# Design review: a nanobody against Nanoarchaeum equitans DnaG

The starting design is a 122-residue nanobody that sits with all three CDRs against a patch of loops and helices on the DNA primase DnaG of Nanoarchaeum equitans. None of these binders was made or tested, and all structures and outcomes are computed.

Target sequence: MAKFAPVQYKYIIKAEFEIDGIVDREDIIGAIFGQTEGLLGMELDLRELQKQGKLGRIEVEYKRVGNKTIGTITIPTSLKAVETSLIAAAIETVDRVGPAKARFRVKEIVDVRSSKREYIRNRAKELFVQLLSKTAPDIEELRRELEEAYYSKQLIEYGEEKLPAGPLVEKSDEIILVEGRADVVNLVKHGILNVLGMNGINIPKSVVELSKRKKVTLFIDGDRGGELVLRNLLAAGADIDYVAVAPPGREVEELTNKEILKALKSKIPLEQYIKNLRISINNDENKEKYKELLSKVFDTKKAIVFDEQFNIIDEKPLEEIDKLPSAYGIAIDKILDNETYAKIKGKYQLILALDSNVNAQERVITLKDIQ

Starting nanobody: EVQLVESGGGVVQPGGSLRLSCAASGFSFSSYYLYWYRQAAGIERELIAQISRGGETNYVDSVKGRFTISRDNSENTMYLQMNSLRAEDTGLYYCAAKSYLYGFNPQLYEYWGQGTLVTVSS

Here is the predicted structure of the unmutated complex.
């Protein structure tokens, strides 16, 4: 080992242990590696991290007290605070050294490079996450929670609605518009700083006004929820220039850096995106059935419910729409508005209407969509 | 088949000596922590000596200085040298071997002998 090289470690994990028996030093180290294997996935495997030089040598000091072995371990790491806290938590799960029962407790995590105040703040957040881990689902969810806490301090508030935003949203000529706070955090994490979030389906006035001044790319999830966001923005009068779409079945908030960059590079003009949506409907195997059903209700003032084979089950005047049975789908001779939707919500998987003014959770196909 | 077999027990006068042996078959001692236990009539089995894989030893106070545990991994055998024997050392002496496997399905492996009788009487 070289006598001197600048220490590149960021944190030092210090833990205490008590072992109910006499054990060899190498078995203390072996238990730490052996009992944490697989707990944190391949990316945070302690043997791999040590092989990569990201985890230093585990130093062990101990003494014999009666039939017990009591001591401390010290583990230097060049990892970030999030990963260091996960490793420290994993070490506390070690309950055997060789055949003997053991108890490990993290005494402290020393931040080599930051002030005491920053250390206390970061450690308090990490210890809070440790308390939750006894009931927490999986490691990926915990990683997301820690990263959100870390990166959300980099956000600013935009407009009267106090919208989540990246720090460059005011200075940039171009804006990436996303649905919510989690999307903003993920983009900021990956270096996209000209991002603005909205608070769900309700379109903020500040977003509409900003869209008239700046070039806007709407970055939406790869499912039907993204189409609803776009429709609401357009109905509110927002001036959207481009659309970027997450991969099929993926949400913007969960994308990797590579996926984000690819989606943004593959953005298309709004007009082309709308055109592509119409082509996709034209290729639907059931398009002619949709046309037929809409044609049957057109100018009748009625609603028709149908099964998965597109056979009509029941038919009633629009005034009695709430008396129609649940079915696969419904076709109505009107524009789908909030009043009508409240009467049919959750009863059907598919809604055929003349047009739509609402954000239905079900699939909605209109005359415009099938022309 | 996995076995531990103790030998060397017998009748001895107070102040005498005995050497107990514990031989393993079907597995290697080299990966195991080794133990001697003693059970007197009507009393719970008690740990009296242990030796780690690396040869570190520990004893209960009542036998410290009189008993010596050792291991010979090449012979797959553990020993207990008992000197200055007392009447209260009378009992059934067991050897045990323990090891712990880590991983997704962790297991404690524990093997026990059937015991060898030591009687200290005049």
């Amino acid at each position: 080992m070289a006598k001197f090289a600048p220490v590149q470690y960021k944190y030092i994990i210090k833990a205490e242990f008590e072992i109910d028996g006499i054990v060899d030093r190498e078995d203390i180290i072996g238990a730490i590696f052996g009992q944490t294997e697989g707990l944190l996935g391949m990316e945070l495997d302690l043997r791999e991290l040590q092989k990569q030089g990201k985890l230093g040598r585990i130093e062990v000091e101990y003494k014999r007290v009666g039939n017990k072995t009591i001591g401390t371990i010290t583990i230097p790491t060049s990892l970030k605070a999030v990963e260091t806290s996960l490793i420290a938590a994993a070490i506390e799960t070690v309950d055997r050294v060789g055949p003997a029962k053991a108890r490990f407790r993290v005494k402290e995590i020393v931040d080599v490079r930051s002030s005491k105040r920053e250390y206390i703040r970061n450690r308090a957040k990490e210890l809070f996450v440790q308390l939750l881990s006894k009931t927490a689902p999986d490691i990926e969810e915990l990683r997301r929670e820690l990263e959100e806490a870390y990166y959300s301090k980099q956000l600013i508030e935009y407009g009267e609605e106090k919208l989540p935003a990246g720090p460059l949203v005011e200075k940039s000529d171009e804006i990436i518009l996303v649905e919510g706070r989690a999307d903003v955090v993920n983009l900021v994490k990956h270096g996209i700083l000209n991002v603005l979030g909205m608070n769900g389906i309700n379109i903020p006035k500040s977003v509409v006004e900003l869209s008239k001044r700046k070039k806007v790319t709407l970055f939406i999830d790869g499912d039907r929820g993204g189409e609803l966001v776009l429709r609401n923005l357009l109905a509110a009068g927002a001036d959207i220039d481009y659309v970027a779409v997450a991969p099929p079945g993926r949400e913007v908030e969960e994308l990797t850096n590579k996926e984000i960059l690819k989606a943004l590079k593959s953005k298309i003009p709004l007009e082309q995106y709308i055109k592509n949506l119409r082509i996709s409907i034209n290729n639907d195997e059931n398009k002619e059935k949709y046309k037929e059903l809409l044609s049957k209700v057109f100018d009748t003032k009625k609603a028709i419910v149908f099964d998965e084979q597109f056979n009509i089950i029941d038919e009633k005047p629009l005034e009695e729409i709430d008396k129609l049975p649940s079915a696969y789908g419904i076709a109505i001779d009107k524009i789908l508005d909030n009043e009508t939707y409240a009467k049919i919500k959750g009863k059907y998987q598919l809604i055929l209407a003349l047009d739509s003014n609402v954000n239905a959770q079900e699939r909605v196909i209109t005359l415009k969509d099938i022309q | 088949e996995v076995q531990l077999v103790e030998s060397g027990g017998g009748v001895v006068q107070p102040g005498g000596s005995l050497r107990l042996s514990c031989a393993a078959s079907g597995f290697s001692f080299s990966s195991y922590y080794l133990y001697w236990y003693r059970q007197a009539a009507g009393i719970e089995r008690e740990l009296i000596a242990q030796i780690s894989r690396g040869g570190e030893t520990n004893y209960v106070d009542s036998v410290k200085g009189r008993f010596t545990i050792s291991r010979d991994n090449s012979e797959n055998t553990m020993y207990l040298q008992m000197n200055s024997l007392r009447a209260e050392d009378t009992g059934l002496y067991y050897c045990a071997a323990k090891s712990y496997l880590y991983g997704f399905n962790p297991q404690l492996y524990e093997y026990w002998g059937q015991g060898t009788l030591v009687t200290v009487s005049s």

Numbering runs sequentially along each chain, without an antibody scheme. In CDR1, Tyr33 lies against target Val23, Asp27 and Pro99, and hydrogen-bonds to Asp27 and the Asp24 backbone.

CDR2 gathers around target Asp24, which accepts hydrogen bonds from binder Ser52 and the backbone of Arg53 and Gly54. Arg53 also forms a salt bridge with target Asp27, as binder Glu56 does with target Arg64. Binder Gln50 and Asn58 rest on target Ile22.

In CDR3, Lys98 and Leu108 meet target Pro99, and Tyr100 covers target Arg96 and Gly98. Binder Tyr102 lies along the target helix at Ala31, Gly34 and Gln35 and hydrogen-bonds to the target's Gly98 backbone.

Each mutant is built on and compared with the baseline, the best design so far.

## 1. Q50S and G54K

Both mutations fall in CDR2, where Gln50 leans on target Ile22 and the Gly54 backbone bonds to target Asp24. The modelled interaction gets far weaker, and the starting design remains the baseline.

The mutant has no reliable placement, so its contacts cannot be read. Lysine may disturb a turn that suits a small residue, but the two mutations are not separated here.

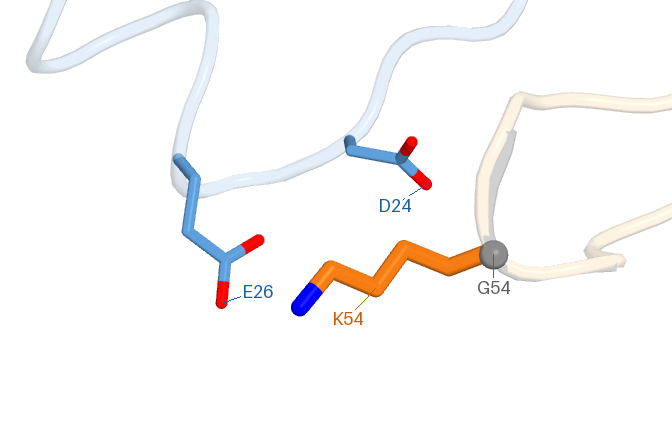
G54K near target Asp24 and Glu26, with the old binder laid onto the new pose, the old side chain gray, the new one orange and target residues blue. Only one of the repeated predictions is pictured each time, with dashes for its possible hydrogen bonds; the text counts only contacts that most of the models share.

## 2. Y35M and Y100D

Binder Tyr35 only grazes target Pro99, while Tyr100 lies across target Arg96 and Gly98. Replacing both is computed to be highly unfavorable, and neither mutation is kept.

Again no dependable binding pose emerges. Swapping the broad ring at position 100 for a short, charged side chain plausibly removes useful packing, though Y35M may share the blame.

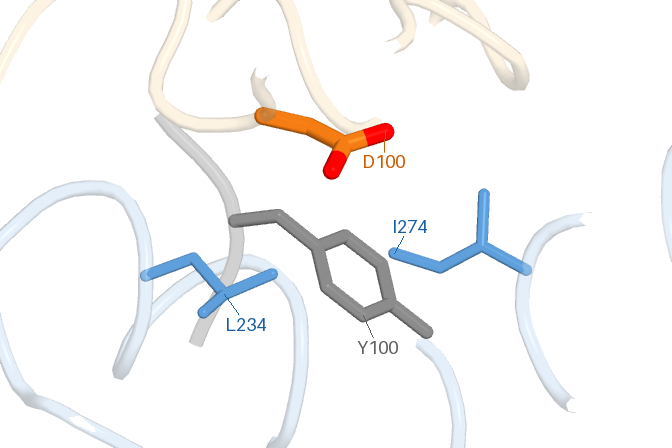
Y100D with target Leu234 and Ile274, the old binder superposed on the new pose.

## 3. Q50Y, L101T and F104K

Gln50 contacts target Ile22. In CDR3, Leu101 has no lasting target contact and Phe104 just brushes target Gly38. The modelled interaction is essentially unchanged, so the baseline stands.

Tyr50 rests on target Ile22 and hydrogen-bonds to its backbone, while Thr101 and Lys104 find no steady partner. The pose shifts, and accommodating the larger ring may offset the new bond.

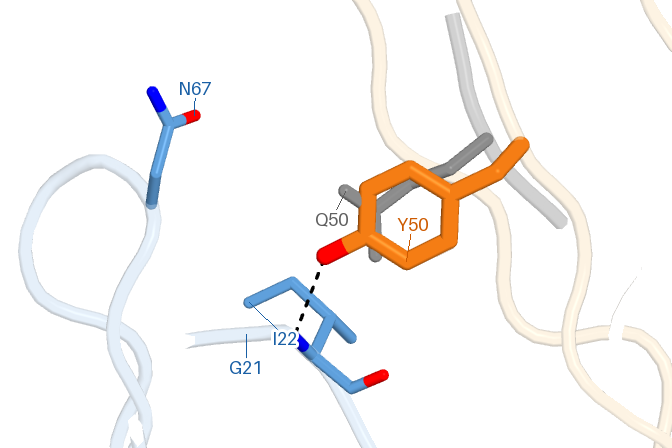
Q50Y beside target Gly21, Ile22 and Asn67.

## 4. Q50S, L101T and F104W

The same binder residues change: Gln50 on target Ile22, the unengaged Leu101, and Phe104 at the edge of target Gly38. The combination is computed to be about neutral and is dropped.

Ser50 makes only glancing contact with target Ile22 and Asn67, and neither new CDR3 residue holds on to the target. Since serine is tolerated here, G54K becomes the likelier cause of the loss in mutant 1.

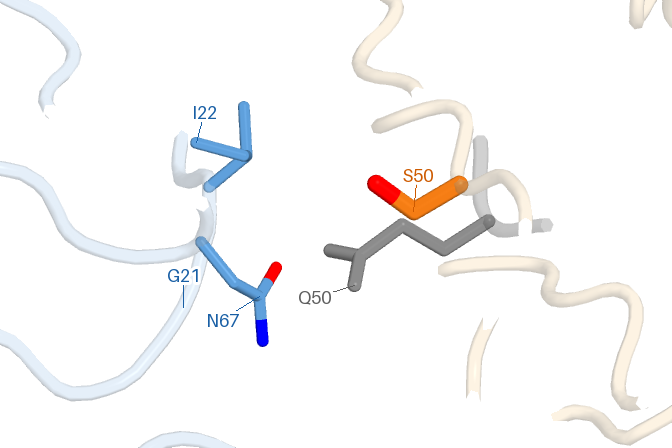
Q50S beside target Gly21, Ile22 and Asn67.

## 5. Q50T, L101T and F104K

Threonine now replaces the Gln50 that rests on target Ile22, while the peripheral Leu101 and Phe104 change as in mutant 3. The modelled interface improves, and all three mutations enter the baseline.

Thr50 lightly touches target Ile22 and Asn67, and Thr101 and Lys104 make no persistent contact. Only position 50 differs from mutant 3, so threonine is favored over tyrosine in this background. Its compact, branched shape may fit better, although the contacts alone do not explain the gain.

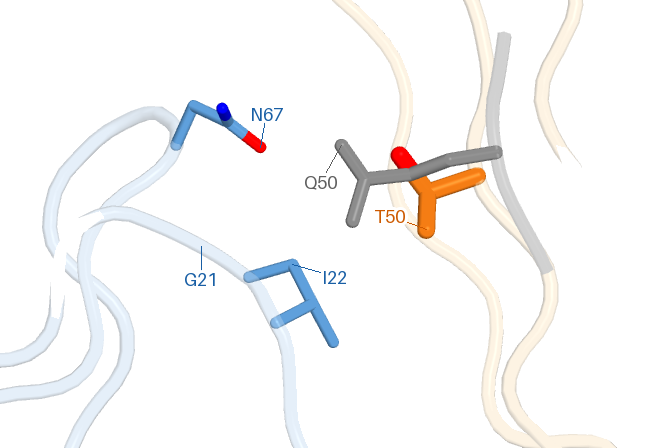
Q50T beside target Gly21, Ile22 and Asn67.

## 6. S30R and T50S

Ser30 in CDR1 has no regular target partner, and Thr50 skims target Ile22 and Asn67. With both replaced, the modelled interaction gets slightly weaker, and the baseline is retained.

Arg30 gains no contact, and Ser50 brushes the same residues as threonine. The missing methyl group might matter, but so might the added charge.

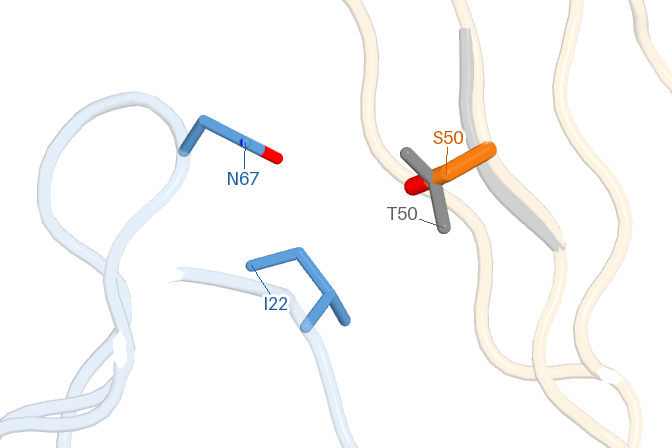
T50S near target Ile22 and Asn67, the old binder overlaid on the new pose.

## 7. T50Q

This mutation restores glutamine in place of Thr50, which sits lightly against target Ile22 and Asn67. The reversion is computed to be slightly unfavorable, so threonine stays.

Gln50 packs against target Ile22 and hydrogen-bonds to target Asn67, yet the fuller contact brings no benefit. Ordering and desolvating a long polar side chain may cost more than the bond returns. This single change isolates a small preference for threonine.

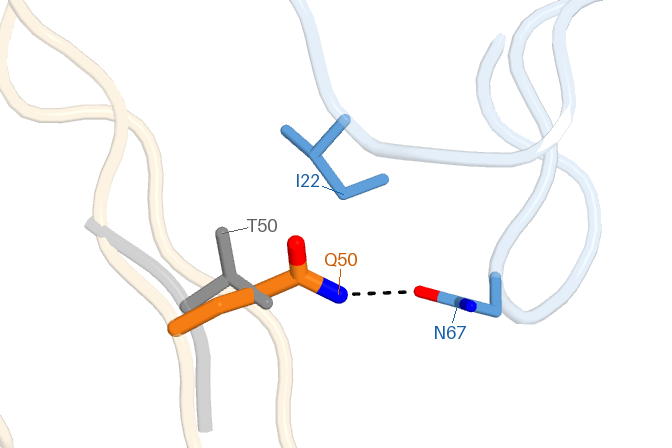
T50Q beside target Ile22 and Asn67.

## 8. T50S and G54S

Thr50 grazes target Ile22 and Asn67, and Gly54 reaches target Asp24 through its backbone. The modelled interface holds about level, and neither mutation is adopted.

Ser54 keeps the backbone bond and adds a side-chain bond to target Asp24, while Ser50 retains only a faint touch on target Ile22. The pose shifts, and binder Asn58 gains a hydrogen bond to target Asn67. A small gain at position 54 could cancel a small loss at 50, or both could be nearly neutral.

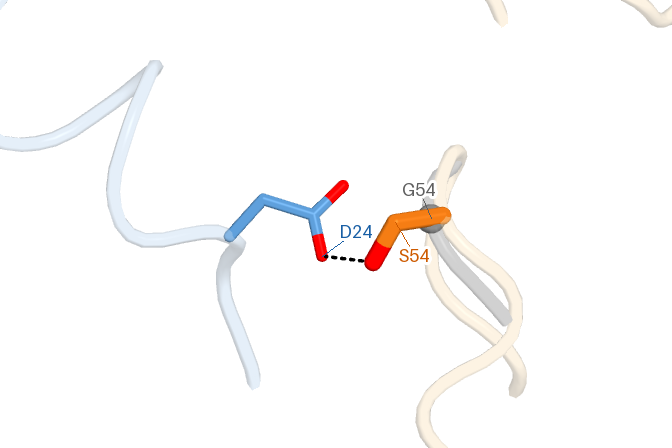
G54S at target Asp24, the old binder superposed on the new pose.

## 9. G54S and E56Q

Glu56 pairs with target Arg64 but also sits near the like-charged target Asp24, to which the Gly54 backbone bonds. Mutating both leaves the modelled interaction much as it was, and the baseline stays.

Ser54 again adds a bond to target Asp24. Gln56 hydrogen-bonds to target Asp24 and Arg64 and lies against the latter, which also bonds to the backbone of binder Thr57. Relief of repulsion and the new bonds may roughly balance the lost salt bridge.

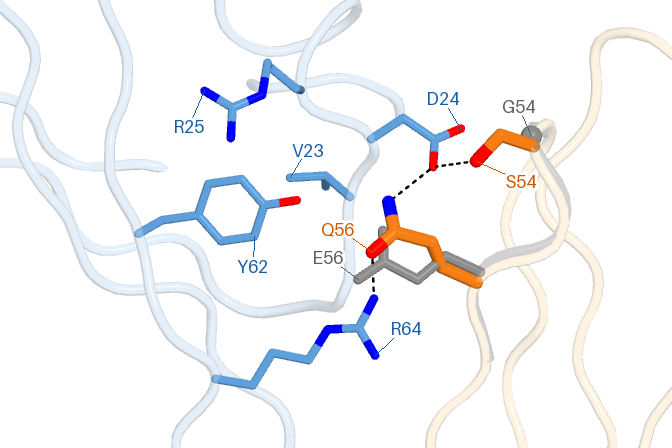
E56Q and G54S with target Val23, Asp24, Arg25, Tyr62 and Arg64.

## 10. L34M and N58Y

Binder Leu34 makes no steady target contact. In the baseline, Asn58 rests on target Ile22 and hydrogen-bonds to the backbone of target Gly66. The modelled interaction gets stronger, making this mutant the baseline.

Tyr58 gives up the hydrogen bond and spreads across target Ile22, Gly66 and Asn67. A flat ring suits a hydrophobic side chain next to exposed glycine backbone. Met34 remains out of contact, so Tyr58 is the likelier contributor, though it is not tested alone.

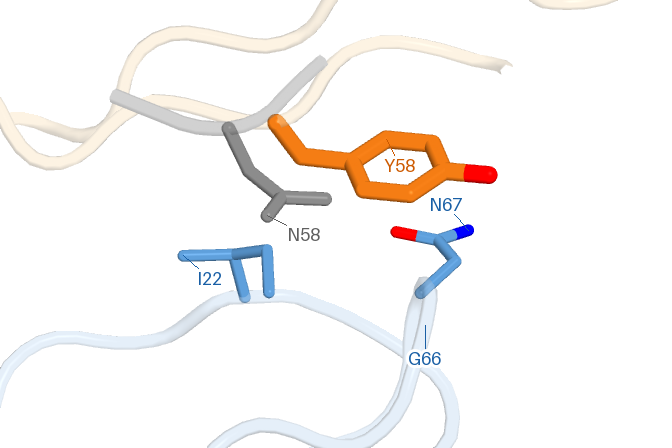
N58Y with target Ile22, Gly66 and Asn67.

## 11. M34L, T50A and Y58N

Two reversions remove the noncontacting Met34 and the Tyr58 ring that covers target Ile22, Gly66 and Asn67. Alanine replaces Thr50, which now only brushes target Asn67. The modelled interface deteriorates, and the mutant is set aside.

Ala50 meets target Ile22, and Leu34 stays off the target. Asn58 contacts target Ile22 and Arg64 and hydrogen-bonds to target Asn67 and the Gly66 backbone. These polar contacts seem a poor substitute for aromatic packing, although the other mutations may contribute.

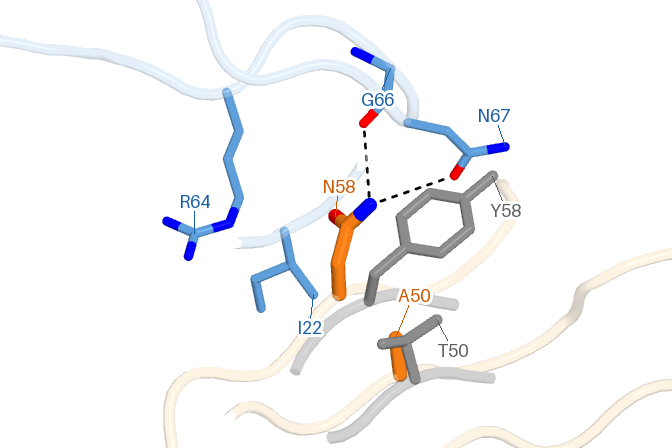
Y58N and T50A with target Ile22, Arg64, Gly66 and Asn67.

## 12. M34L, T50R and S52T

Met34 has no target partner, Thr50 skims target Asn67, and Ser52 hydrogen-bonds to target Asp24. Together the mutations are computed to be strongly unfavorable, and none is carried forward from this mutant.

Arg50 lies against target Ile22 and bonds to target Asn67. Thr52 keeps the serine's bond and adds packing against target Ile22, Val23 and Asp24, while Leu34 remains unengaged. Binder Glu56 now touches target Ile22 and comes close to the negative charge of target Asp24. The bulky arginine may crowd CDR2 into a poorer arrangement.

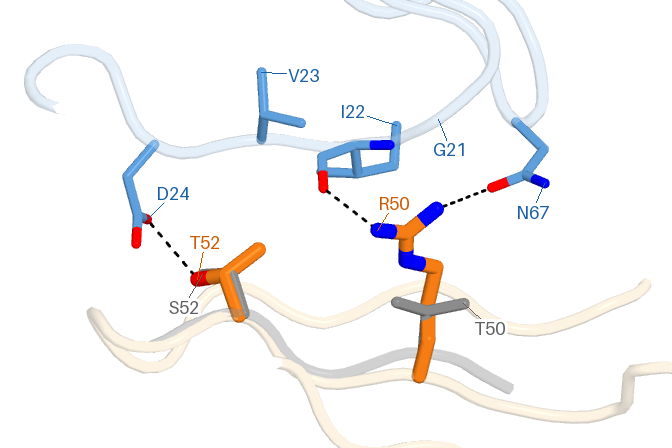
S52T and T50R with target Gly21, Ile22, Val23, Asp24 and Asn67.

## 13. S52T and E110D

Ser52 donates a hydrogen bond to target Asp24, whereas Glu110 in CDR3 has no stable target contact. The modelled interface improves slightly, and both mutations join the baseline.

Thr52 preserves the bond and nestles against target Ile22, Val23 and Asp24, while Asp110 finds no partner. The added methyl group probably supplies the gain, though an indirect effect of Asp110 is possible. Tolerance of Thr52 here also points toward Arg50 as the main problem in mutant 12.

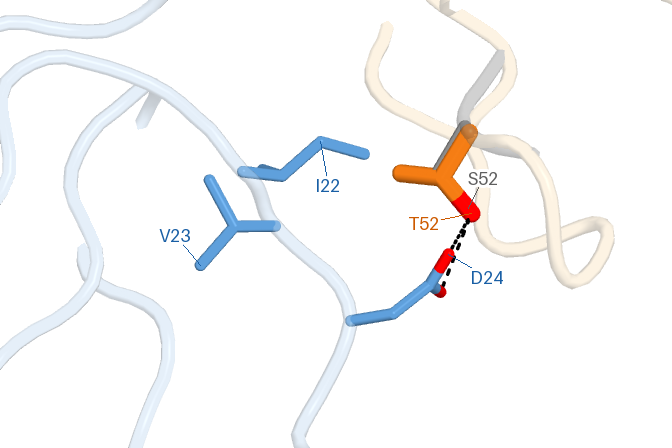
S52T with target Ile22, Val23 and Asp24.

## 14. R53Y

Arg53 forms a salt bridge with target Asp27 and a backbone hydrogen bond to target Asp24. With tyrosine in its place, the modelled interaction gets much weaker, so arginine is kept.

The mutant cannot be placed on the target with confidence. This single mutation accounts for the loss, probably because a neutral ring cannot replace a positive charge beside the target's aspartates.

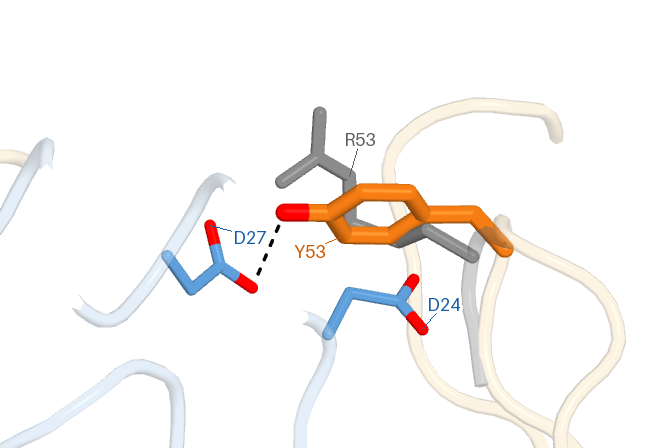
R53Y near target Asp24 and Asp27, the old binder overlaid on the new pose.

## The final design and what the target wants

Mutant 13 is the best design overall, with a confidently predicted interface and a modelled interaction far stronger than at the start. It carries L34M, Q50T, S52T, N58Y, L101T, F104K and E110D.

Final nanobody: EVQLVESGGGVVQPGGSLRLSCAASGFSFSSYYMYWYRQAAGIERELIATITRGGETYYVDSVKGRFTISRDNSENTMYLQMNSLRAEDTGLYYCAAKSYTYGKNPQLYDYWGQGTLVTVSS

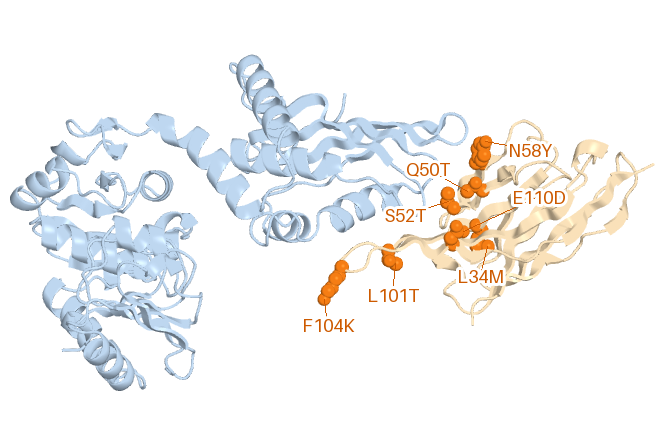
The whole final complex, with the target pale blue, the binder pale orange and side chains that differ from the start as orange spheres.

The predictions favor a CDR2 that complements target Asp24 and Asp27: arginine at binder position 53, a small hydroxyl side chain at 52 (probably best as threonine), and glycine or serine at 54. Around target Ile22, they favor compact threonine at binder position 50 and, most likely, tyrosine at 58. Binder Glu56 pairs with target Arg64, and glutamine does about as well when accompanied by Ser54.

Binder Tyr33, Tyr100 and Tyr102 provide aromatic packing across the target's helix and its Arg96 to Pro99 loop, supported by binder Lys98 and Leu108. Of these, only Tyr100 is mutated, and never alone, so their importance is inferred mostly from the structure. Binder positions 34, 101, 104 and 110 make no steady contact in the final design.

The predictions argue against losing Arg53 and, less cleanly, against arginine at 50, lysine at 54 and aspartate at 100. Extra hydrogen bonds repeatedly fail to strengthen the modelled interaction, and close packing that preserves the existing charge pairs appears more useful.